The target is an acyl carrier protein from Flavobacteriaceae: MKKDFLKNFESILDEEPNFKLEMNSKFRDLDEWDSLTALSLIVMLDEKYNVKLSGDQIKVFETLEDIFNIL

The starting binder is a nanobody of 115 residues: QVQLQESGGGLVQPGGSLRLSCAASGSITNINYMGWYRQPPGKQREWVATIFKGGYIYYADSVKGRFAISRDNAKNTVYLQMNDLKPEDTAVYYCNALINGVESWGQGTQVTVSS

A model of the two together, with the target as the first chain:
Amino acid sequence: MKKDFLKNFESILDEEPNFKLEMNSKFRDLDEWDSLTALSLIVMLDEKYNVKLSGDQIKVFETLEDIFNIL
Amino acid sequence: QVQLQESGGGLVQPGGSLRLSCAASGSITNINYMGWYRQPPGKQREWVATIFKGGYIYYADSVKGRFAISRDNAKNTVYLQMNDLKPEDTAVYYCNALINGVESWGQGTQVTVSS
Repeated sequence: MKKDFLKNFESILDEEPNFKLEMNSKFRDLDEWDSLTALSLIVMLDEKYNVKLSGDQIKVFETLEDIFNIL
Repeated sequence: QVQLQESGGGLVQPGGSLRLSCAASGSITNINYMGWYRQPPGKQREWVATIFKGGYIYYADSVKGRFAISRDNAKNTVYLQMNDLKPEDTAVYYCNALINGVESWGQGTQVTVSS
């Protein structure tokens, strides 16, 4: 479910997002986005969706929908 | 268990082409992605291209426009068409896949681009 994905993505953040998260959101535009946030995303995708991605593979996705499409 | 077998490597002159294949075998119920990494001599392994389920394809910047990844779903096989090859493309190319929730790697196939 897209709603569940947005909730799970938001759960990797320590701070409130600087904009409303939607499926077309560019997640690297988040103020909190850094290498640690990228690792947290990789872990969440593995734990919640059993999808194992490398850091290089994550770099190719621009929007939350890009990620959701391959889950 | 799933096994990946690469083929198609070899020696080629600059500007030439090669086509790599990687066949997945074993108990296959779900393929999330198949793709390629490469390890140039003396360097760390680097990502090249991935085809995800749903047909979403992504490339590393260094190979865009020269390499094309494709998949034959009936054969559980991914291909890497490599055109306009350059000496810096010399590497061992590894097939990589996420199948049945398990990441798998092939043994590697050598590609050498030399005049």

The site lies at the target's C-terminal end. A loop carrying Val51, Lys52, Leu53 and Ser54 leads into a helical stretch with Asp56, Gln57, Lys59 and Val60, followed by Phe61 and then Asp66, Asn69, Ile70 and the terminal Leu71. The nanobody meets this mixed polar and hydrophobic surface with its three CDR loops and part of its framework. Numbering runs sequentially along each chain, without an antibody scheme. All structures and outcomes here come from a prediction model rather than from measurement, and real binding may differ.

Round 1 mutates the binder's tyrosine 33 to methionine in CDR1 and threonine 50 to valine in CDR2, and the pair is predicted to be helpful. Tyr33 lay against the target's Leu53 and hydrogen-bonded to the backbone of Lys52, whereas Met33 reaches Gln57, Phe61 and Ile70. Val50 trades the threonine's hydrogen bond with the target's Gln57 for nonpolar contact with Val60. The nanobody also resettles: its framework Tyr37 moves from the target's Ser54 to the backbone of Asp56, and its Arg45 forms a salt bridge with that aspartate. Better hydrophobic packing may be the reason, though this round cannot divide the credit. Both mutations enter the working design.

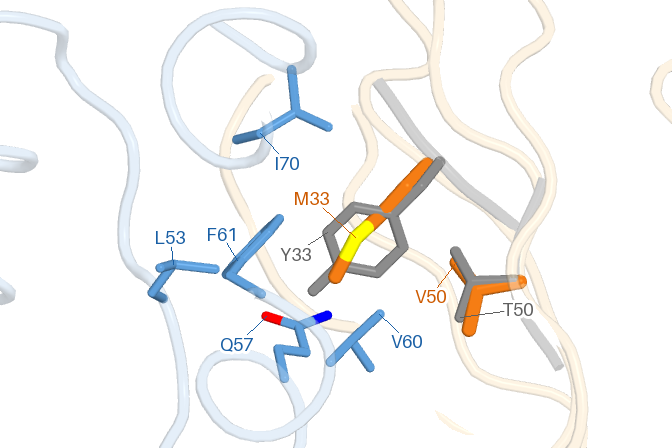
Tyrosine 33 to methionine and threonine 50 to valine near the target's Leu53, Gln57, Val60, Phe61 and Ile70, with the earlier binder overlaid on the new arrangement, old side chains gray, new ones orange and target residues blue. The close-ups each come from a single predicted structure, whose polar contacts are dashed; the text follows the consensus of the predictions, so the two can differ.

In round 2, CDR3's glutamate 103 goes to arginine, and predicted affinity is far lower. Glu103 sits close to the target's Asp56, so reversing its charge looks attractive. But it also hydrogen-bonds to the target's Ser54 and rests against Gln57, and the longer arginine may preserve neither interaction. The model finds no reliable placement for this variant, and Glu103 stays.

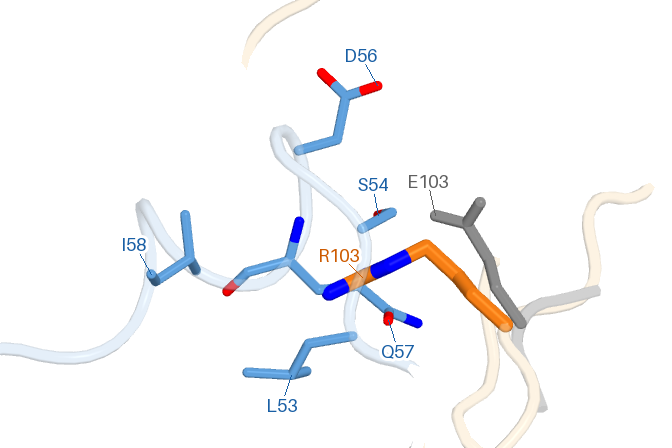
Glutamate 103 to arginine, overlaid on the earlier complex beside the target's Ser54, Asp56 and Gln57.

Round 3 changes leucine 98 to isoleucine, also in CDR3, and the modelled interaction gets weaker. Leu98 touches the target's Val51 and Gln57; isoleucine keeps Gln57 but exchanges Val51 for Leu53. The binder shifts, gaining some hydrogen bonds while its Asn32 loses one to the target's Ile70 backbone and its Met33 leaves Phe61. Branching nearer the backbone seems to disturb the fit, so leucine is retained.

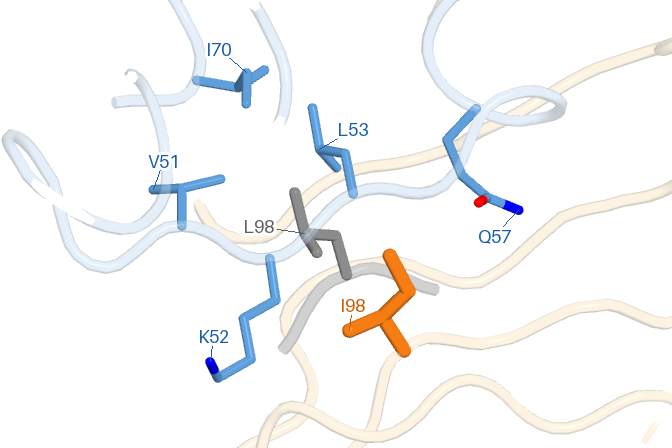
Leucine 98 to isoleucine among the target's Val51, Leu53 and Gln57.

Round 4 takes leucine 98 to tyrosine, which makes the nanobody much less likely to bind, by the model. No dependable complex emerges, so there are no new contacts to read. A rigid ring may be too much for the space leucine occupies by the target's Val51 and Gln57. The mutation is dropped.

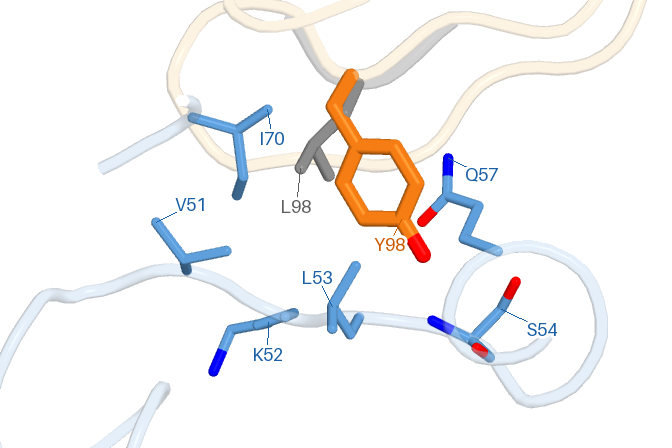
Leucine 98 to tyrosine, superimposed on the earlier complex near the target's Val51, Leu53 and Gln57.

With glycine 54 to threonine in CDR2, round 5 gives a design that is predicted to bind more tightly. The glycine made no lasting contact, while threonine rests against the target's Asn69. A small side chain plausibly extends the interface at its edge, and Thr54 joins the working design.

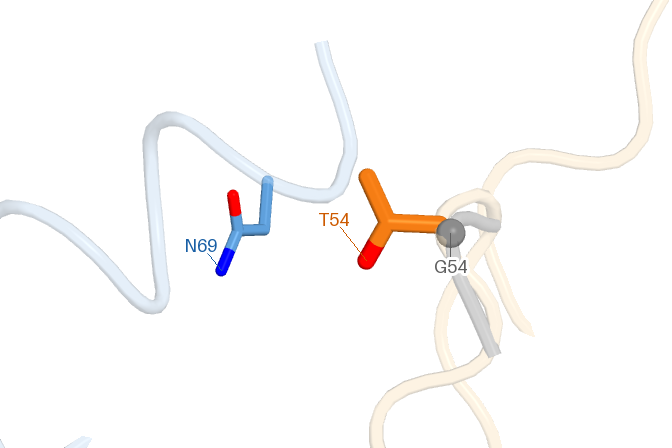
Glycine 54 to threonine next to the target's Asn69.

Round 6 combines threonine 54 to serine with glycine 101 to histidine in CDR3, and predicted affinity falls sharply. Serine, a methyl group shorter, loses the target's Asn69. His101 keeps the glycine's backbone-to-backbone hydrogen bond with the target's Lys52, and adds contact with Val51 and a hydrogen bond to the Ile70 backbone. Elsewhere, the binder's Met33 comes away from the target's Ile70, and its Phe52 from Val60 and Asp66. Those losses may outweigh the gains, but neither mutation can be singled out, and neither is kept.

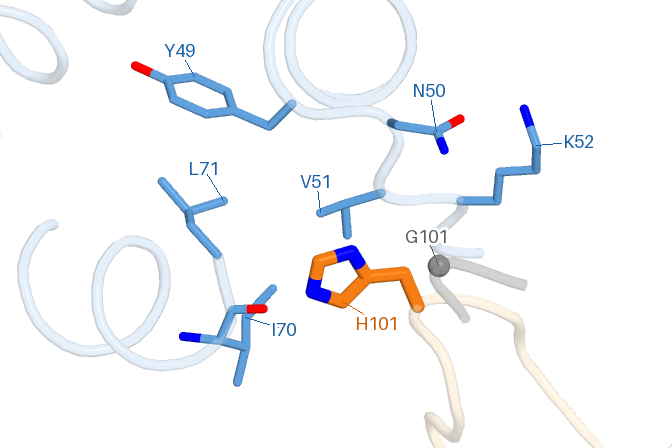
Glycine 101 to histidine beside the target's Val51, Lys52 and Ile70.

Round 7 pairs tyrosine 58 to threonine in CDR2 with glycine 101 to glutamine, a combination predicted to be very harmful. Tyr58 covers the target's Val60 and Asp66 and hydrogen-bonds to the aspartate, a span threonine is probably too short for. Glutamine adds bulk where the binder's backbone meets the target's Lys52. Either could matter, but the model cannot place the variant with confidence, and both are set aside.

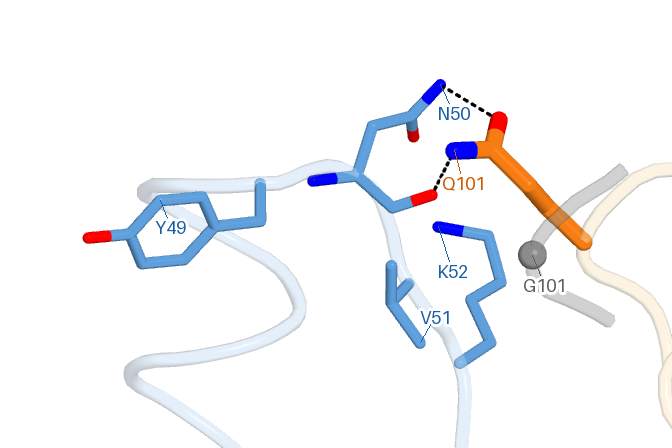
Glycine 101 to glutamine near the target's Asn50, Val51 and Lys52.

In round 8 the binder's tyrosine 58 goes to leucine and its leucine 98 to phenylalanine. The modelled interaction gets much weaker, with no trustworthy arrangement to inspect. Leu58 has no hydroxyl to offer the target's Asp66, and Phe98 brings a ring back to the position by Val51 and Gln57. Both are possible causes, and the working design stands.

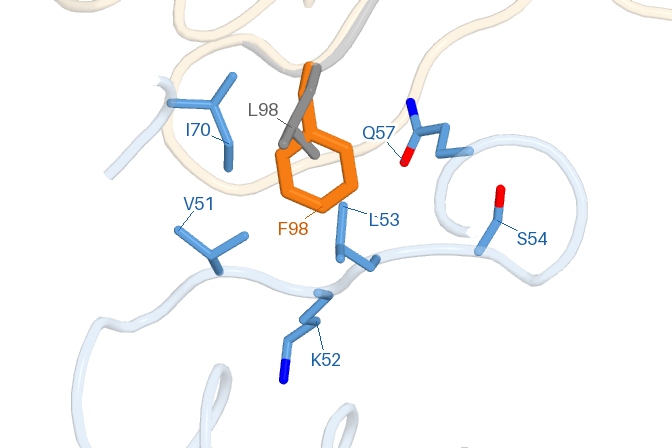
Leucine 98 to phenylalanine, overlaid on the earlier complex by the target's Val51, Leu53 and Gln57.

Round 9 returns to leucine 98 to isoleucine, now with Thr54 present, and the variant is predicted to bind far more weakly. This time the model settles on no convincing complex. Contacts cannot explain the steeper fall, but its direction agrees with round 3: the spot by the target's Val51 and Gln57 seems sensitive to shape, beyond hydrophobicity. Leu98 remains.

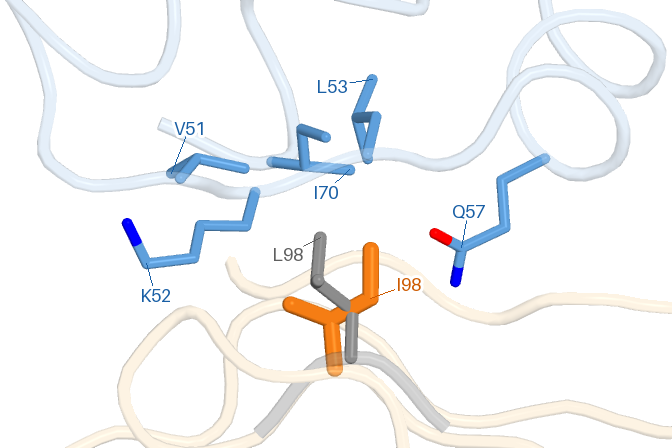
Leucine 98 to isoleucine with the target's Val51, Lys52, Leu53 and Gln57.

Round 10 brings threonine 54 to leucine together with asparagine 96 to threonine in CDR3, and binding becomes much less likely, by the model. Leucine puts a larger nonpolar group by the target's polar Asn69, and Thr96 may not reproduce the asparagine's hydrogen bond to the target's Gln57. Without a reliable structure these remain guesses. Neither mutation goes forward.

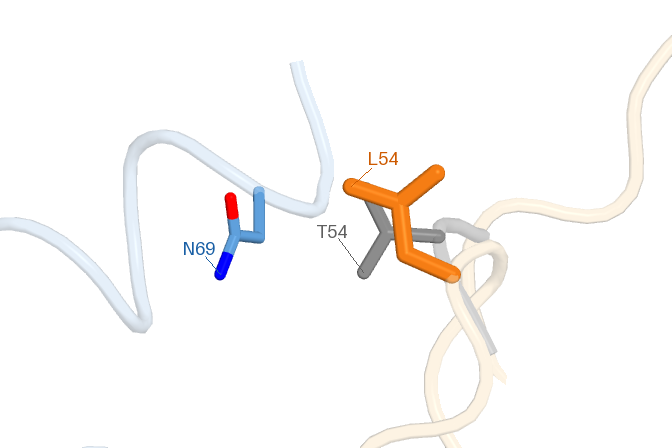
Threonine 54 to leucine beside the target's Asn69.

Round 11 reverts methionine 33 to tyrosine, and predicted affinity is much lower. The ring touches the target's Leu53 and Gln57 but gives up Phe61 and Ile70. The nanobody shifts too, so its Asn32 loses Ile70 and its Tyr37 loses the Asp56 backbone. This isolates part of round 1: in the present background methionine matters, probably because its flexible chain reaches hydrophobic surface that the ring misses. Met33 is kept.

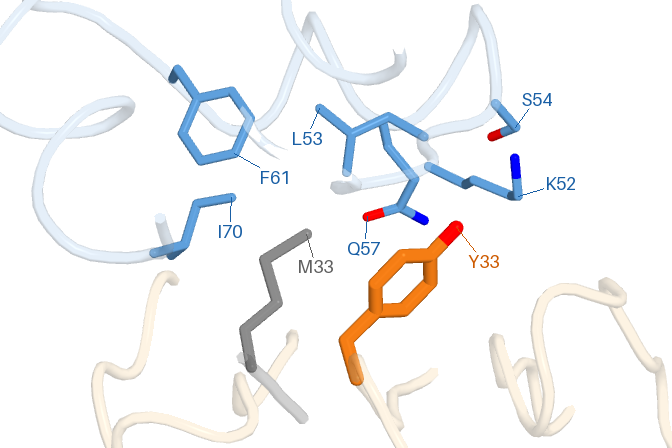
Methionine 33 to tyrosine among the target's Leu53, Gln57, Phe61 and Ile70.

Round 12 mutates asparagine 32 to glutamine in CDR1 and lysine 53 to arginine in CDR2, which together are predicted to be strongly harmful. Gln32 still touches the target's Ile70 and hydrogen-bonds to its backbone. Arg53 keeps the lysine's bond to the target's Leu71 backbone and adds one to that of Asn69. Ile70 loses the binder's Phe52 but gains its Leu98. Such modest differences do not account for the drop, and the pair is discarded.

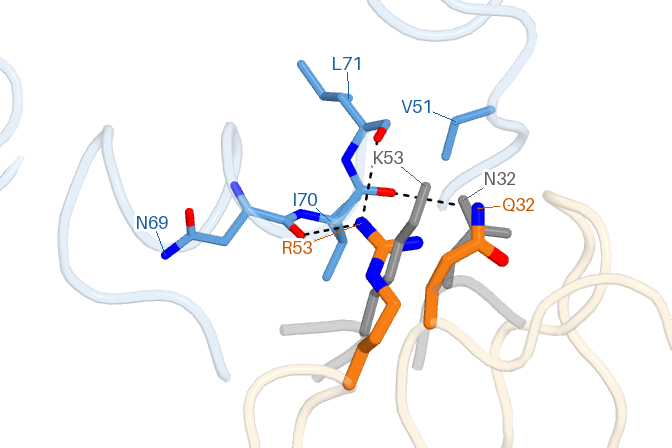
Asparagine 32 to glutamine and lysine 53 to arginine around the target's Asn69, Ile70 and Leu71.

For round 13, CDR2's phenylalanine 52 goes to tyrosine, and the design is predicted to bind more weakly. Phe52 lies against the target's Val60, Phe61, Asp66 and Ile70; tyrosine exchanges Val60 for Asn69. The binder's neighbouring Tyr58 meanwhile loses its packing against Val60 and Asp66, which suggests that the added hydroxyl crowds this corner. The working design is unchanged.

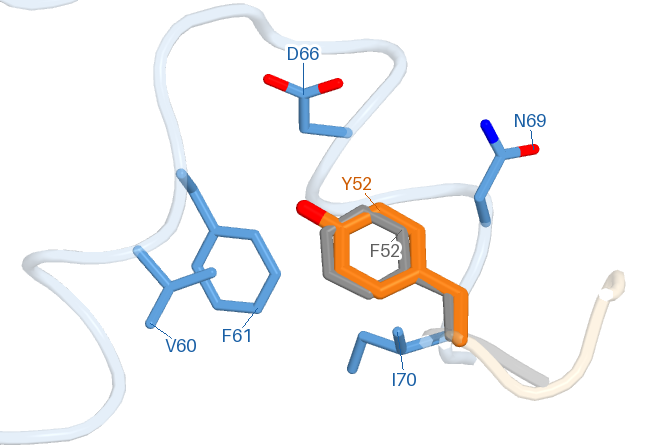
Phenylalanine 52 to tyrosine with the target's Val60, Phe61, Asp66, Asn69 and Ile70.

Round 14 tests lysine 53 to arginine alone, and it is predicted to be harmless, though no improvement. Both long, basic side chains hydrogen-bond to the backbone of the target's terminal Leu71. That points to Gln32, alone or combined with arginine, as the problem in round 12. Lys53 stays.

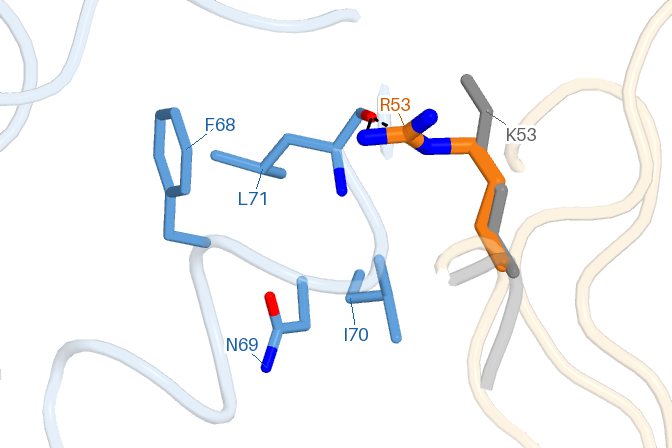
Lysine 53 to arginine near the target's Asn69, Ile70 and Leu71.

Round 15 changes phenylalanine 52 to isoleucine, and the modelled interaction gets stronger. Ile52 holds the target's Phe61 and Ile70 while releasing Val60 and Asp66. The binder's Tyr58 now reaches Phe61 and its Lys53 reaches Ile70, although its Met33 loses Ile70 and its Leu98 loses Val51. Read alongside round 13, this suggests that a compact hydrophobic residue lets its CDR2 neighbours settle closer. Ile52 enters the working design.

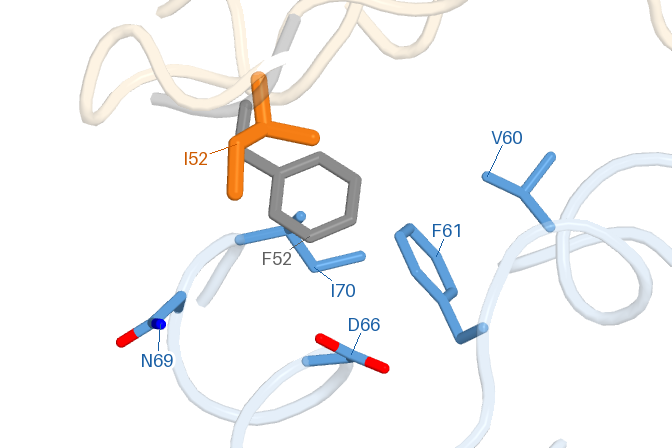
Phenylalanine 52 to isoleucine by the target's Val60, Phe61, Asp66 and Ile70.

In round 16 the binder's tyrosine 58 goes to glutamine, and predicted affinity drops a long way. The tyrosine spans the target's Val60, Phe61 and Asp66 and hydrogen-bonds to the last, whereas glutamine only grazes Val60, Glu62 and Asp66. The binder's Ile52 also loses Phe61, its Lys53 loses Ile70, and its framework Trp47 loses a hydrogen bond to the Lys59 backbone. The ring appears to support the surrounding interface, and it is retained.

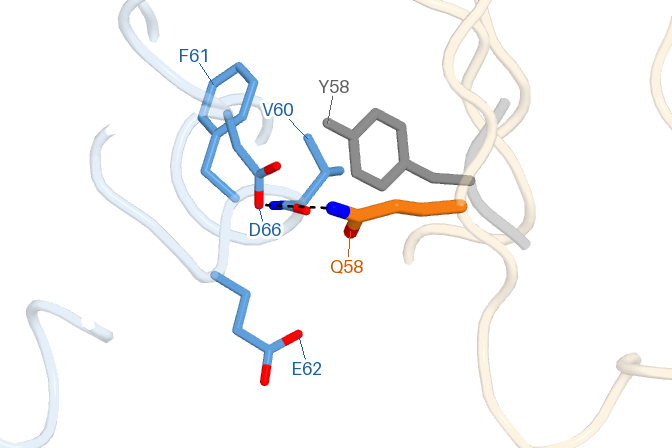
Tyrosine 58 to glutamine beside the target's Val60, Phe61, Glu62 and Asp66.

Round 17 tries tyrosine 58 to arginine, which is predicted to bind much more weakly. Arginine makes a salt bridge with the target's Glu62 and a hydrogen bond to the Val60 backbone, and the binder's Met33 picks up Val60 and Ile70. Yet the ring's contacts are gone, and the binder's Trp47, Ile52 and Lys53 suffer the same losses as with glutamine. An exposed charge pair apparently cannot replace that packing, so Tyr58 stays.

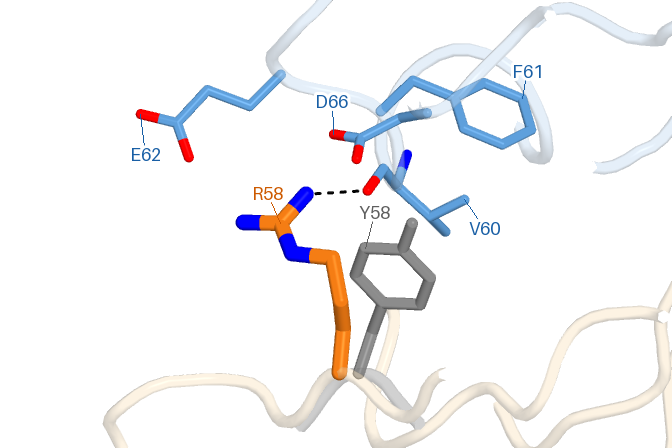
Tyrosine 58 to arginine facing the target's Val60, Phe61, Glu62 and Asp66.

Round 18 combines the binder's lysine 53 to isoleucine with tyrosine 58 to serine, leaving it far less likely to bind, by the model. The side chain of Ile53 cannot hydrogen-bond to the target's Leu71, and Ser58 is too small to cover Val60 and Phe61. No credible complex is predicted, and the two effects cannot be separated. Both mutations are dropped.

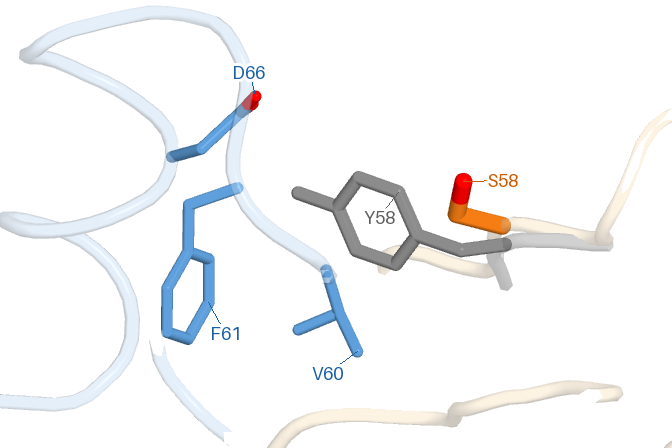
Tyrosine 58 to serine near the target's Val60, Phe61 and Asp66.

Round 19 reverts threonine 54 to glycine, and predicted affinity is about the same. Contact between this position and the target's Asn69 disappears and the binder's Lys53 leaves Ile70, while its Leu98 regains Val51. The benefit seen in round 5 therefore seems to depend on context, fading once Ile52 is present. The working design keeps Thr54.

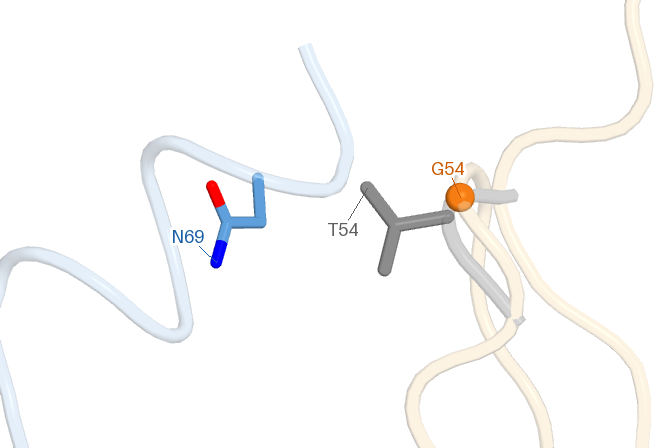
Threonine 54 to glycine next to the target's Asn69.

The best design overall is the one from round 15, carrying Met33, Val50, Ile52 and Thr54. It has a confidently modelled interface and is predicted to bind far more tightly than the starting nanobody.

Its sequence is: QVQLQESGGGLVQPGGSLRLSCAASGSITNINMMGWYRQPPGKQREWVAVIIKTGYIYYADSVKGRFAISRDNAKNTVYLQMNDLKPEDTAVYYCNALINGVESWGQGTQVTVSS

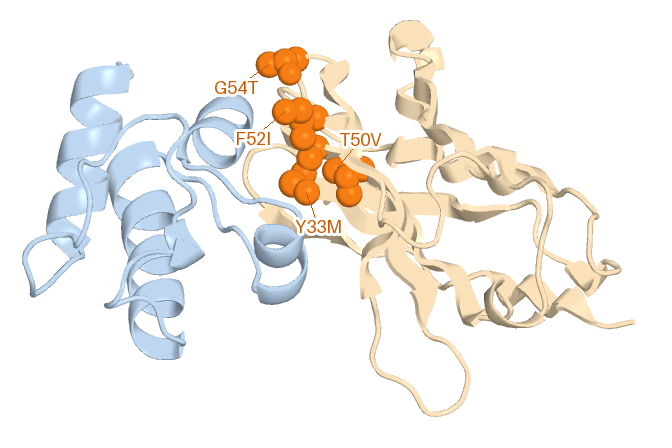
The whole final complex, with the target pale blue, the binder pale orange and the side chains that differ from the start as orange spheres.

For this target, the predictions favor well-fitted hydrophobic side chains over its Val60, Phe61 and Ile70. On the binder that means a flexible methionine at 33, a compact isoleucine at 52, and a tyrosine at 58 that both packs and hydrogen-bonds to the target's Asp66. Val50 suits the same patch, though it is never tested alone. Around the target's Gln57 they favor keeping the binder's Leu98 and Glu103, the latter despite the nearby negative charge of Asp56, which the binder's Tyr37 and Arg45 engage. The binder's Asn32, Asn96 and Gly101 supply hydrogen bonds and are prudent to keep, although they change only in paired mutations. There is more freedom at binder position 53, where lysine or arginine reaches the target's C-terminus, and at 54, where threonine or glycine serves once Ile52 is in place. The predictions argue against tyrosine at 33, 52 or 98, isoleucine at 98, arginine at 103, and giving up the ring at 58, even for a salt bridge.